The target was an Arm DNA-binding domain-containing protein from Burkholderiaceae.

Target sequence: MKTKPLTDAKCRNARFDEAGGNKLFDGGGLFLDLRPSGSKKWRLKYRFNGKENLLTFGDYPATSLADARSRRDEAKRLLAVGLRGREEPCVRA

Starting antibody Fv, with heavy chain (HC) and light chain (LC) each numbered sequentially: VH: QVQLVQSGAEVKKPGSSVKVSCKASGGSLNSYPVSWVRQAPGQGLEWMGWIIALFGIANYAQKFQGRVIITADESSNTAYMELNSLKSEDTAVYYCAKHPGNLFRSPDSGAYRYLDIWGQGTMVTVSS VL: DIVLTQTPLSLPVSLGDQASISCRSSQSLDDDIGRFGLHWYLQKPGQSPKLLIYKLSDRESGVPDRFSGSGSGTDFTLKISRVEAEDLGVYFCSQNLDPNRFTFGAGTKLELK

All structures and changes in binding described here were predicted, and none was measured.

The first design, HC P107L+R113K, was expected to bind about as well as the starting antibody. HC R113 had sat close to the like-charged target R84, whereas the lysine made no lasting contact. HC L107 only grazed target R77, and LC N100 stopped packing against target G85. Any relief from charge repulsion may have been small or offset, and the starting antibody remained the reference, the best design so far and the base for further mutations.

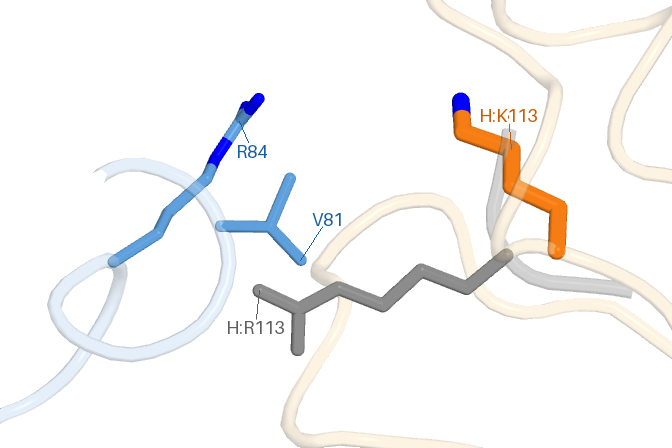
HC R113K near target V81 and R84, with the old side chain in gray, the new one in orange and target residues in blue. The close-ups each come from a single predicted structure, whose polar contacts are dashed; some don't hold up in repeat predictions, and the text doesn't count them.

HC I52T was disfavored by the calculation. The isoleucine, in CDR-H2, had rested against L78 and V81 on a target helix. Threonine is also branched, but it is smaller and carries a hydroxyl, which probably suited this nonpolar surface less well. The mutant could not be placed reliably on the target, so its contacts were unknown.

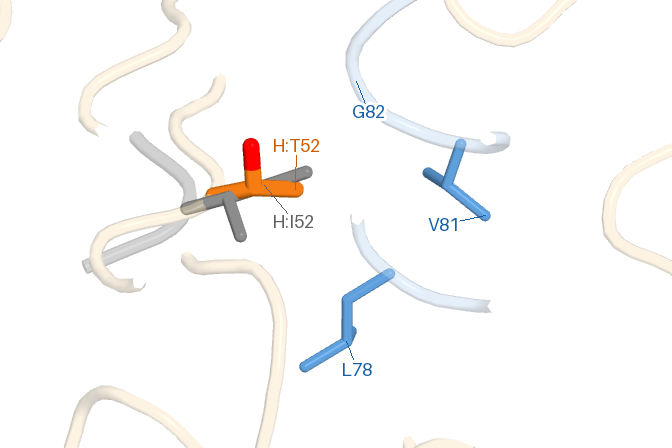
HC I52T beside target L78, V81 and G82.

With HC F55E, the antibody was expected to be a weaker binder. The phenylalanine had lain among target Y46 and L55 from the strands and A75, L78 and L79 from the helix. No dependable complex emerged with glutamate. A likely reason was that it removed the ring and put a charge where a largely hydrophobic patch would shield it from water.

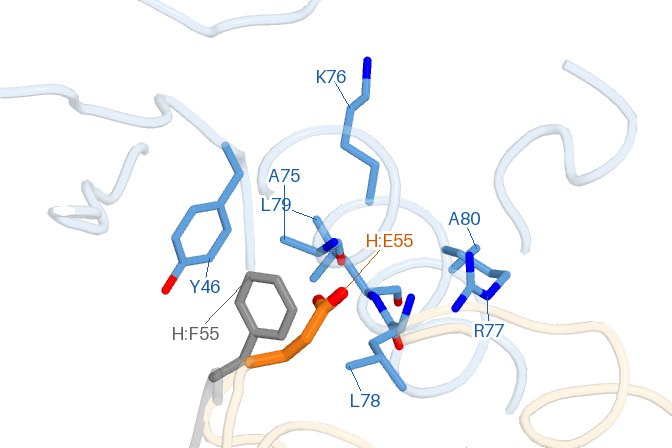
HC F55E laid onto the reference pose, with target Y46, A75, L78 and L79 among the residues shown.

The calculation disfavored HC L54E. This leucine had touched target L55 and A75, sharing part of the patch used by HC F55. The glutamate version had no well-defined binding mode, but the cost of stripping water from a carboxylate beside nonpolar side chains offered a plausible explanation.

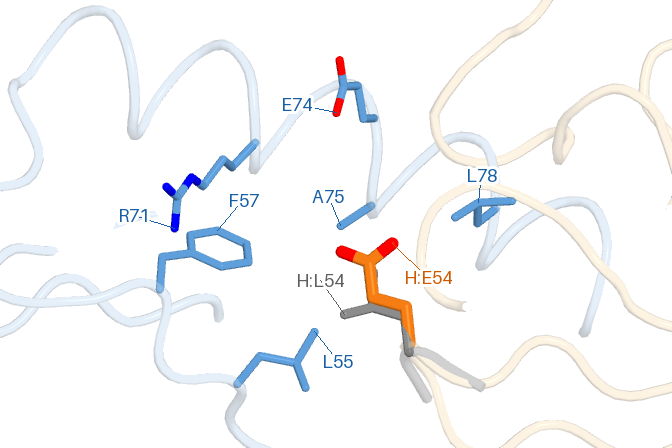
HC L54E superimposed on the reference pose, near target L55, F57, A75 and L78.

HC S31W+S109P was expected to be a much stronger binder and became the reference. In CDR-H1, S31 had made no consistent contact, while the tryptophan reached target F57, R71, E74 and A75. A broad indole ring can cover both hydrophobic residues and the aliphatic stems of charged ones. HC position 109, in CDR-H3, had no stable contact before or after. The new packing suggested a role for tryptophan, although proline could have helped by stiffening its loop, and the two were not tested separately.

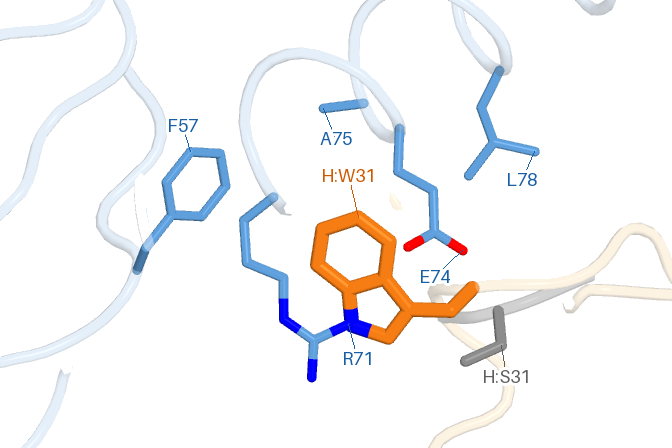
HC S31W with target F57, R71, E74, A75 and L78.

HC F55M+D108E was strongly disfavored by the calculation. Methionine still met target Y46, L55, A75 and L79, but lacked the phenylalanine's contact with L78. Neither acidic residue at HC position 108 engaged the target. A flexible chain may have filled the patch less well than a flat ring, so hydrophobicity alone might not suffice here, though an indirect effect of HC D108E could not be excluded.

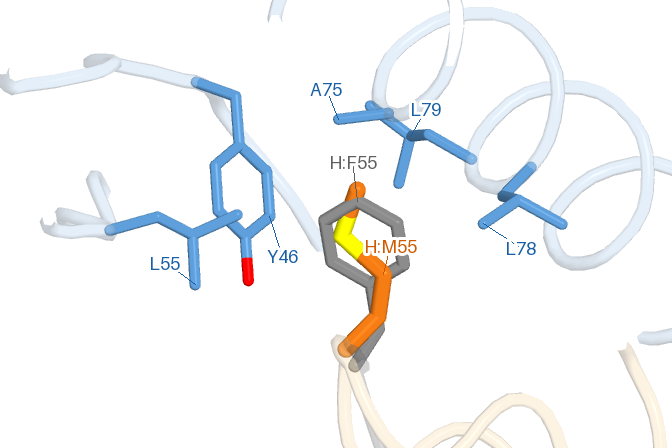
HC F55M among target Y46, L55, A75, L78 and L79.

The single mutation HC I57N gave a design expected to be a far weaker binder. In the reference, this CDR-H2 isoleucine lay against target F48 and G82. Asparagine is similar in size, but its amide needs hydrogen-bond partners and was probably a poor match for the phenyl ring. The modelled complex was too uncertain to show what it did instead.

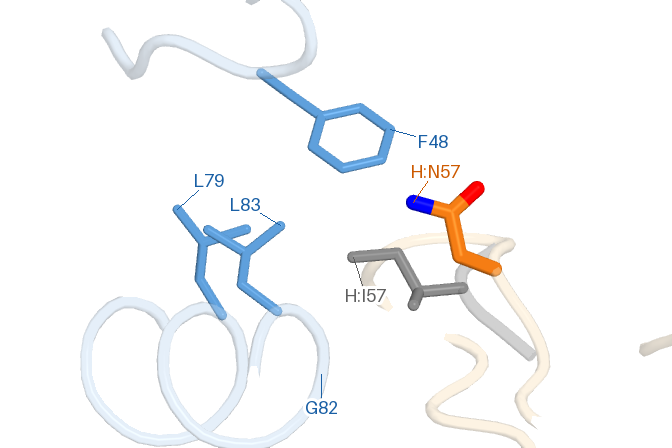
HC I57N laid onto the reference pose, beside target F48, L79, G82 and L83.

The calculation heavily disfavored HC L54Y+F104L. HC L54 had packed against target L55 and A75. HC F104, which met target R77 and V81 in the starting antibody, no longer held a steady contact in the reference. Tyrosine may have been too bulky or polar for the leucine's place, but with two mutations and no trustworthy pose, the cause stayed open.

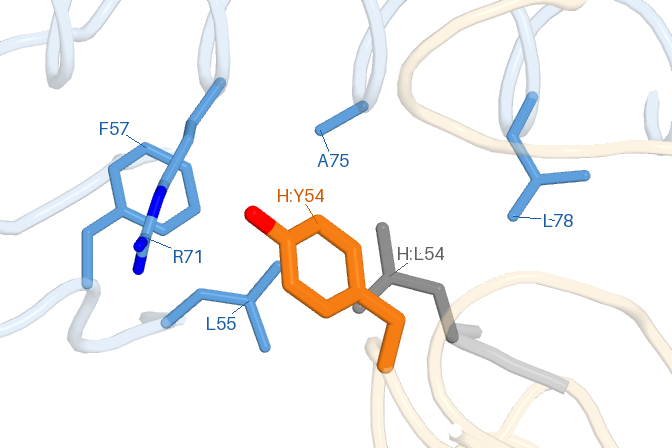
HC L54Y with target L55, F57, R71, A75 and L78.

HC P33R was expected to make the antibody a much weaker binder. The CDR-H1 proline had sat against target L78, and the arginine mutant could not be positioned with confidence. A long, charged side chain probably fitted this compact nonpolar contact badly, and losing proline may also have loosened the loop that carried HC W31.

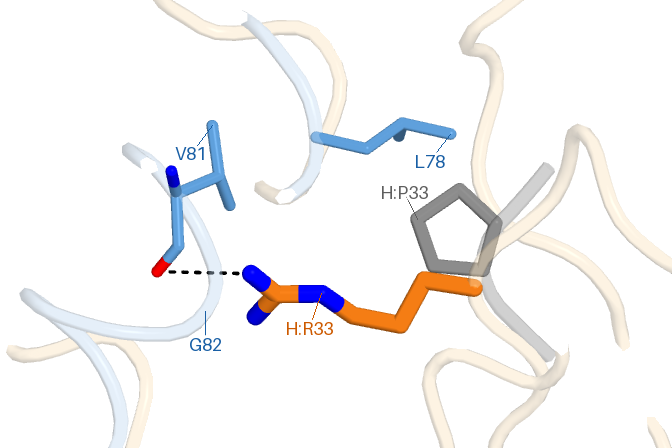
HC P33R near target L78, V81 and G82.

For HC F55Q+Y112F, the expectation was a far weaker binder. Glutamine put a polar amide in place of the ring that had covered target Y46, L55, A75, L78 and L79. HC Y112, in CDR-H3, had leaned on target L78 and V81 in the reference and lost only its hydroxyl. No reliable structure was obtained. The other mutations at HC position 55 made loss of that ring the likelier cause, without isolating it.

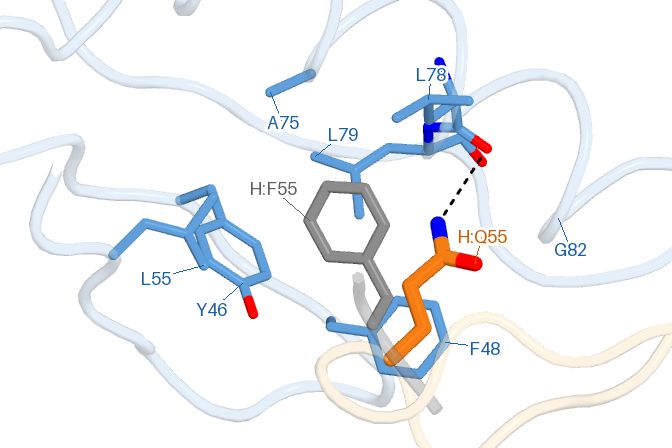
HC F55Q surrounded by target Y46, F48, L55, A75, L78 and L79.

HC W31T+P109G was sharply disfavored by the calculation. Where tryptophan had spread over target F57, R71, E74 and A75, threonine merely brushed E74 and L78. HC G109 made a glancing contact with target R84, which the proline had not. Both positions changed in the reference were altered again, so lost aromatic packing, a more flexible CDR-H3, or both could have been responsible.

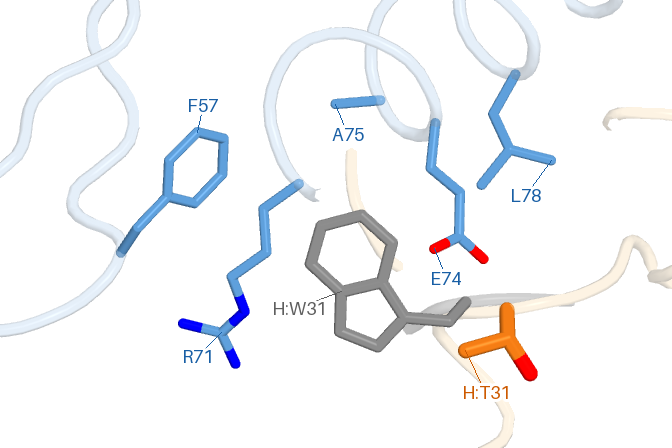
HC W31T facing target F57, R71, E74, A75 and L78.

The design carrying HC W31I+L103P was expected to be a much weaker binder. Isoleucine gave up the tryptophan's packing and only skimmed target E74 and L78. HC L103 had lightly touched target E74 and R77, and proline lost those contacts. New packing of HC I57 against target R86 did not make up the difference. With HC P109 retained, the result fitted a need for a large ring at HC position 31, although the added proline might itself have distorted CDR-H3.

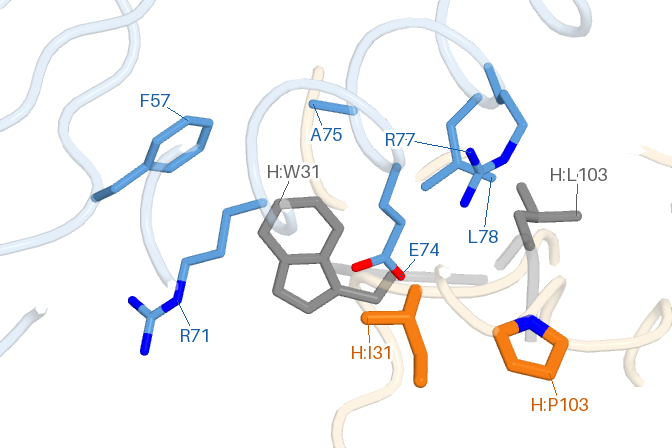
HC W31I+L103P with target F57, R71, E74, A75, R77 and L78.

The calculation strongly disfavored HC P33M+Y112M. Both original residues had contacted target L78, and the tyrosine had reached V81 as well. Both methionines settled against target V81 and left L78. Nearby, HC W50 gained packing against target G82, while HC N59 lost its hydrogen bond to the backbone of that glycine. Poorer coverage of target L78 was a plausible cause, though it could not be assigned to either mutation alone.

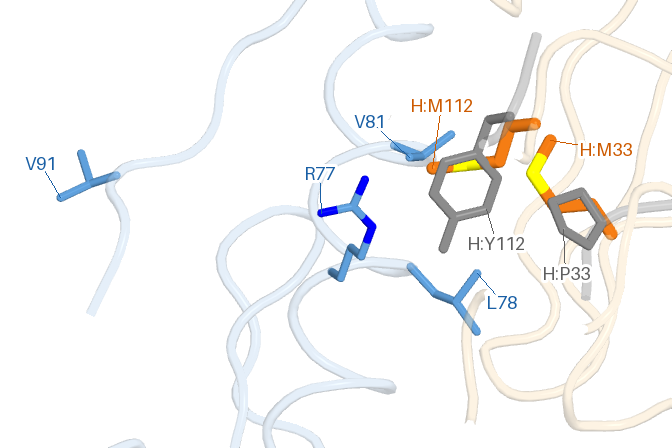
HC P33M+Y112M near target R77, L78, V81 and V91.

HC L103M+Y112N was expected to be a far weaker binder than the reference. Neither new side chain kept a stable contact, so the tyrosine's packing against target L78 and V81 disappeared along with the leucine's light touch on E74 and R77. The antibody also shifted on the target. Asparagine was probably too short and polar to stand in for the ring, although the methionine may have contributed.

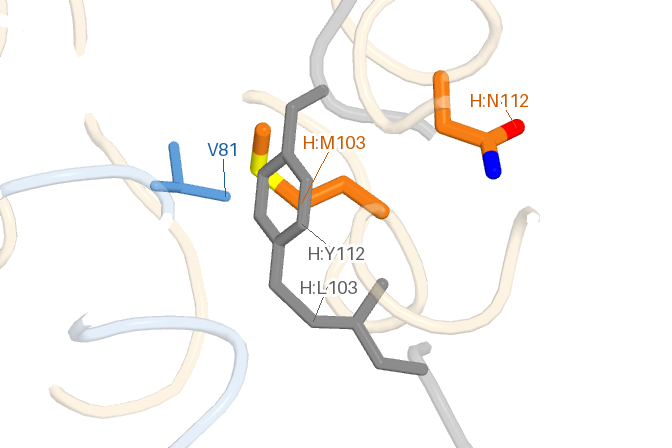
HC L103M+Y112N beside target V81, with the previous antibody laid onto the new pose.

HC L103Y was favored by the calculation and was carried forward in the reference. Leucine had only grazed target E74 and R77, whereas tyrosine packed against S70 and R71 and hydrogen-bonded to R71. Its combination of a ring and a hydroxyl appeared to suit this polar stretch of helix. As the pose shifted, the HC N102 backbone and HC Y112 formed hydrogen bonds to target E74, and HC Y112 also met target R77. These gains apparently outweighed the lost bond between HC N59 and the backbone of target G82.

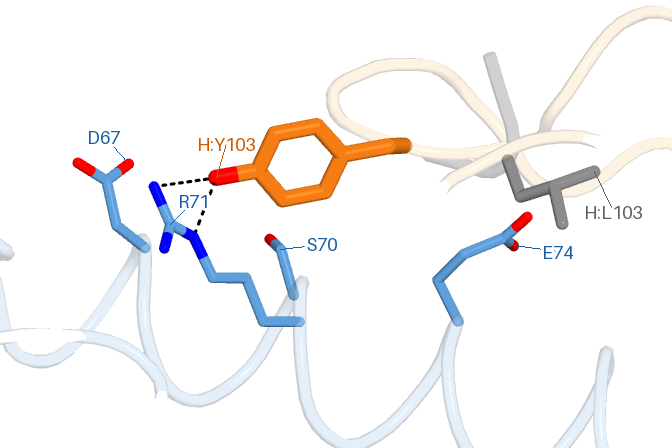
HC L103Y with target D67, S70, R71 and E74, the previous antibody superimposed on the new pose.

Combining the chains, HC I57Y + LC D98N was expected to be a much weaker binder. The tyrosine kept the isoleucine's contact with target F48 but not with G82, and LC N98, in CDR-L3, met target R84 where aspartate had made no steady contact. The antibody moved, bringing HC W50 onto target G82 and HC L54 onto target L78, and HC R113 hydrogen-bonded to the backbone of target V81. However, HC Y103 lost its packing against target S70 and R71, and HC N102 lost its backbone bond to target E74. Either mutation may have drawn CDR-H3 away from that part of the helix.

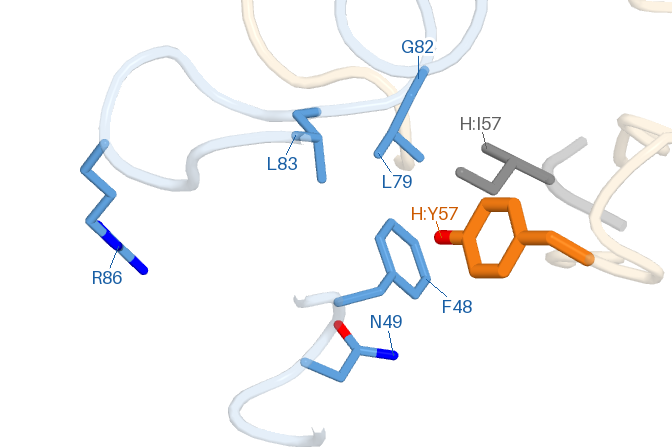
HC I57Y near target F48, L79, G82 and R86.

HC N102P+Y103L was expected to be a stronger binder and replaced the reference. Proline made no lasting contact, and the backbone hydrogen bond from HC position 102 to target E74 was gone. The restored leucine packed against target E74, giving up the tyrosine's contacts with S70 and R71. In the shifted pose, HC F104 came to lie against target S70, R71 and E74. Because HC position 103 had reverted, this design differed from the earlier HC S31W+S109P reference only by HC N102P, which tied the gain over that design to the proline. It probably shaped the loop so that the phenylalanine could take over the tyrosine's site.

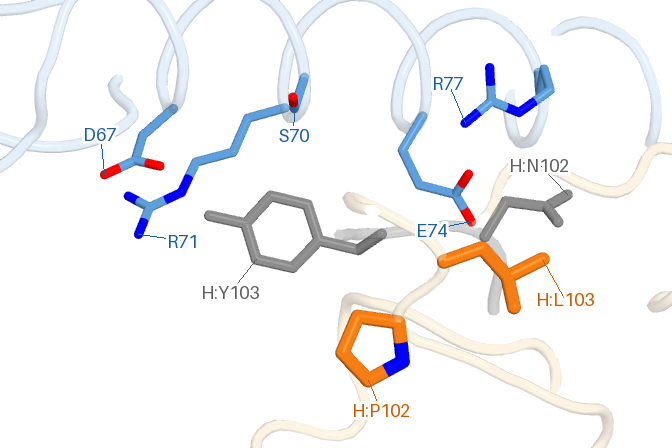
HC N102P+Y103L alongside target D67, S70, R71, E74 and R77.

The calculation disfavored HC I52Y+L54F by a wide margin. HC I52 had fitted against target L78 and V81, and HC L54 against target L55 and A75. The mutant yielded no credible pose. Aromatic rings may have crowded sites already filled by smaller aliphatic side chains, though their separate effects were unknown.

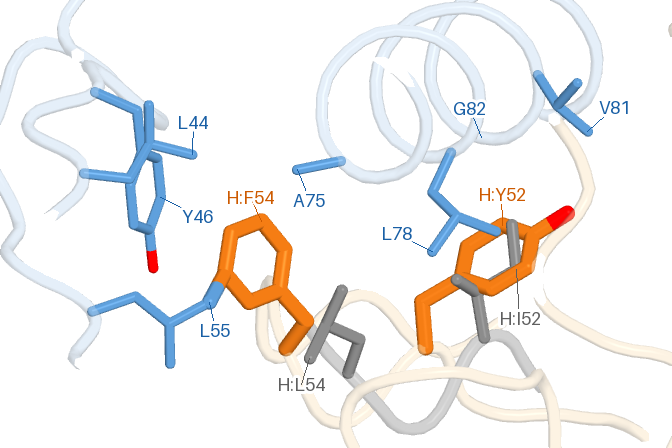
HC I52Y+L54F with target Y46, L55, A75, L78 and V81 among the residues shown.

The best design overall was HC S31W+N102P+S109P with an unchanged LC, and it was expected to be a far stronger binder than the starting antibody. Its interface was modelled with confidence.

Final sequence: VH: QVQLVQSGAEVKKPGSSVKVSCKASGGSLNWYPVSWVRQAPGQGLEWMGWIIALFGIANYAQKFQGRVIITADESSNTAYMELNSLKSEDTAVYYCAKHPGPLFRSPDPGAYRYLDIWGQGTMVTVSS VL: DIVLTQTPLSLPVSLGDQASISCRSSQSLDDDIGRFGLHWYLQKPGQSPKLLIYKLSDRESGVPDRFSGSGSGTDFTLKISRVEAEDLGVYFCSQNLDPNRFTFGAGTKLELK

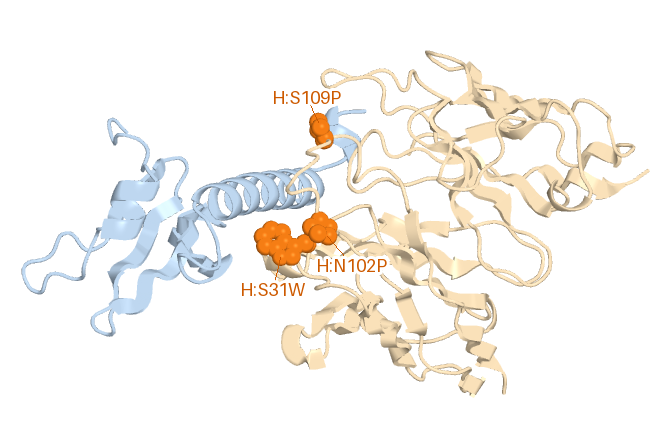
The whole final complex, with the target in pale blue, the antibody in pale orange and the side chains that differ from the start as orange spheres.

Taken together, the predictions favored a binder that covered the nonpolar helix face at target A75, L78, L79 and V81 and the neighboring strand residues Y46, F48, L55 and F57. That meant an aromatic ring at HC position 55, branched aliphatic side chains at HC 52, 54 and 57, and a compact proline at HC 33. Designs with tryptophan at HC 31 and tyrosine at HC 112 were preferred, although that evidence came from paired mutations. Around target S70, R71 and E74, the predictions favored a ring from CDR-H3, either HC Y103 or, better, HC F104 in a loop carrying HC P102. HC W50 and N59 and LC P99, N100 and R101 completed the modelled interface from target V81 to P89, but were never varied.

The changes to avoid, by the same predictions, were charged or polar side chains on the hydrophobic patch, smaller replacements for the rings at HC 31, 55 and 112, and probably aromatic bulk at HC 52, 54 and 57.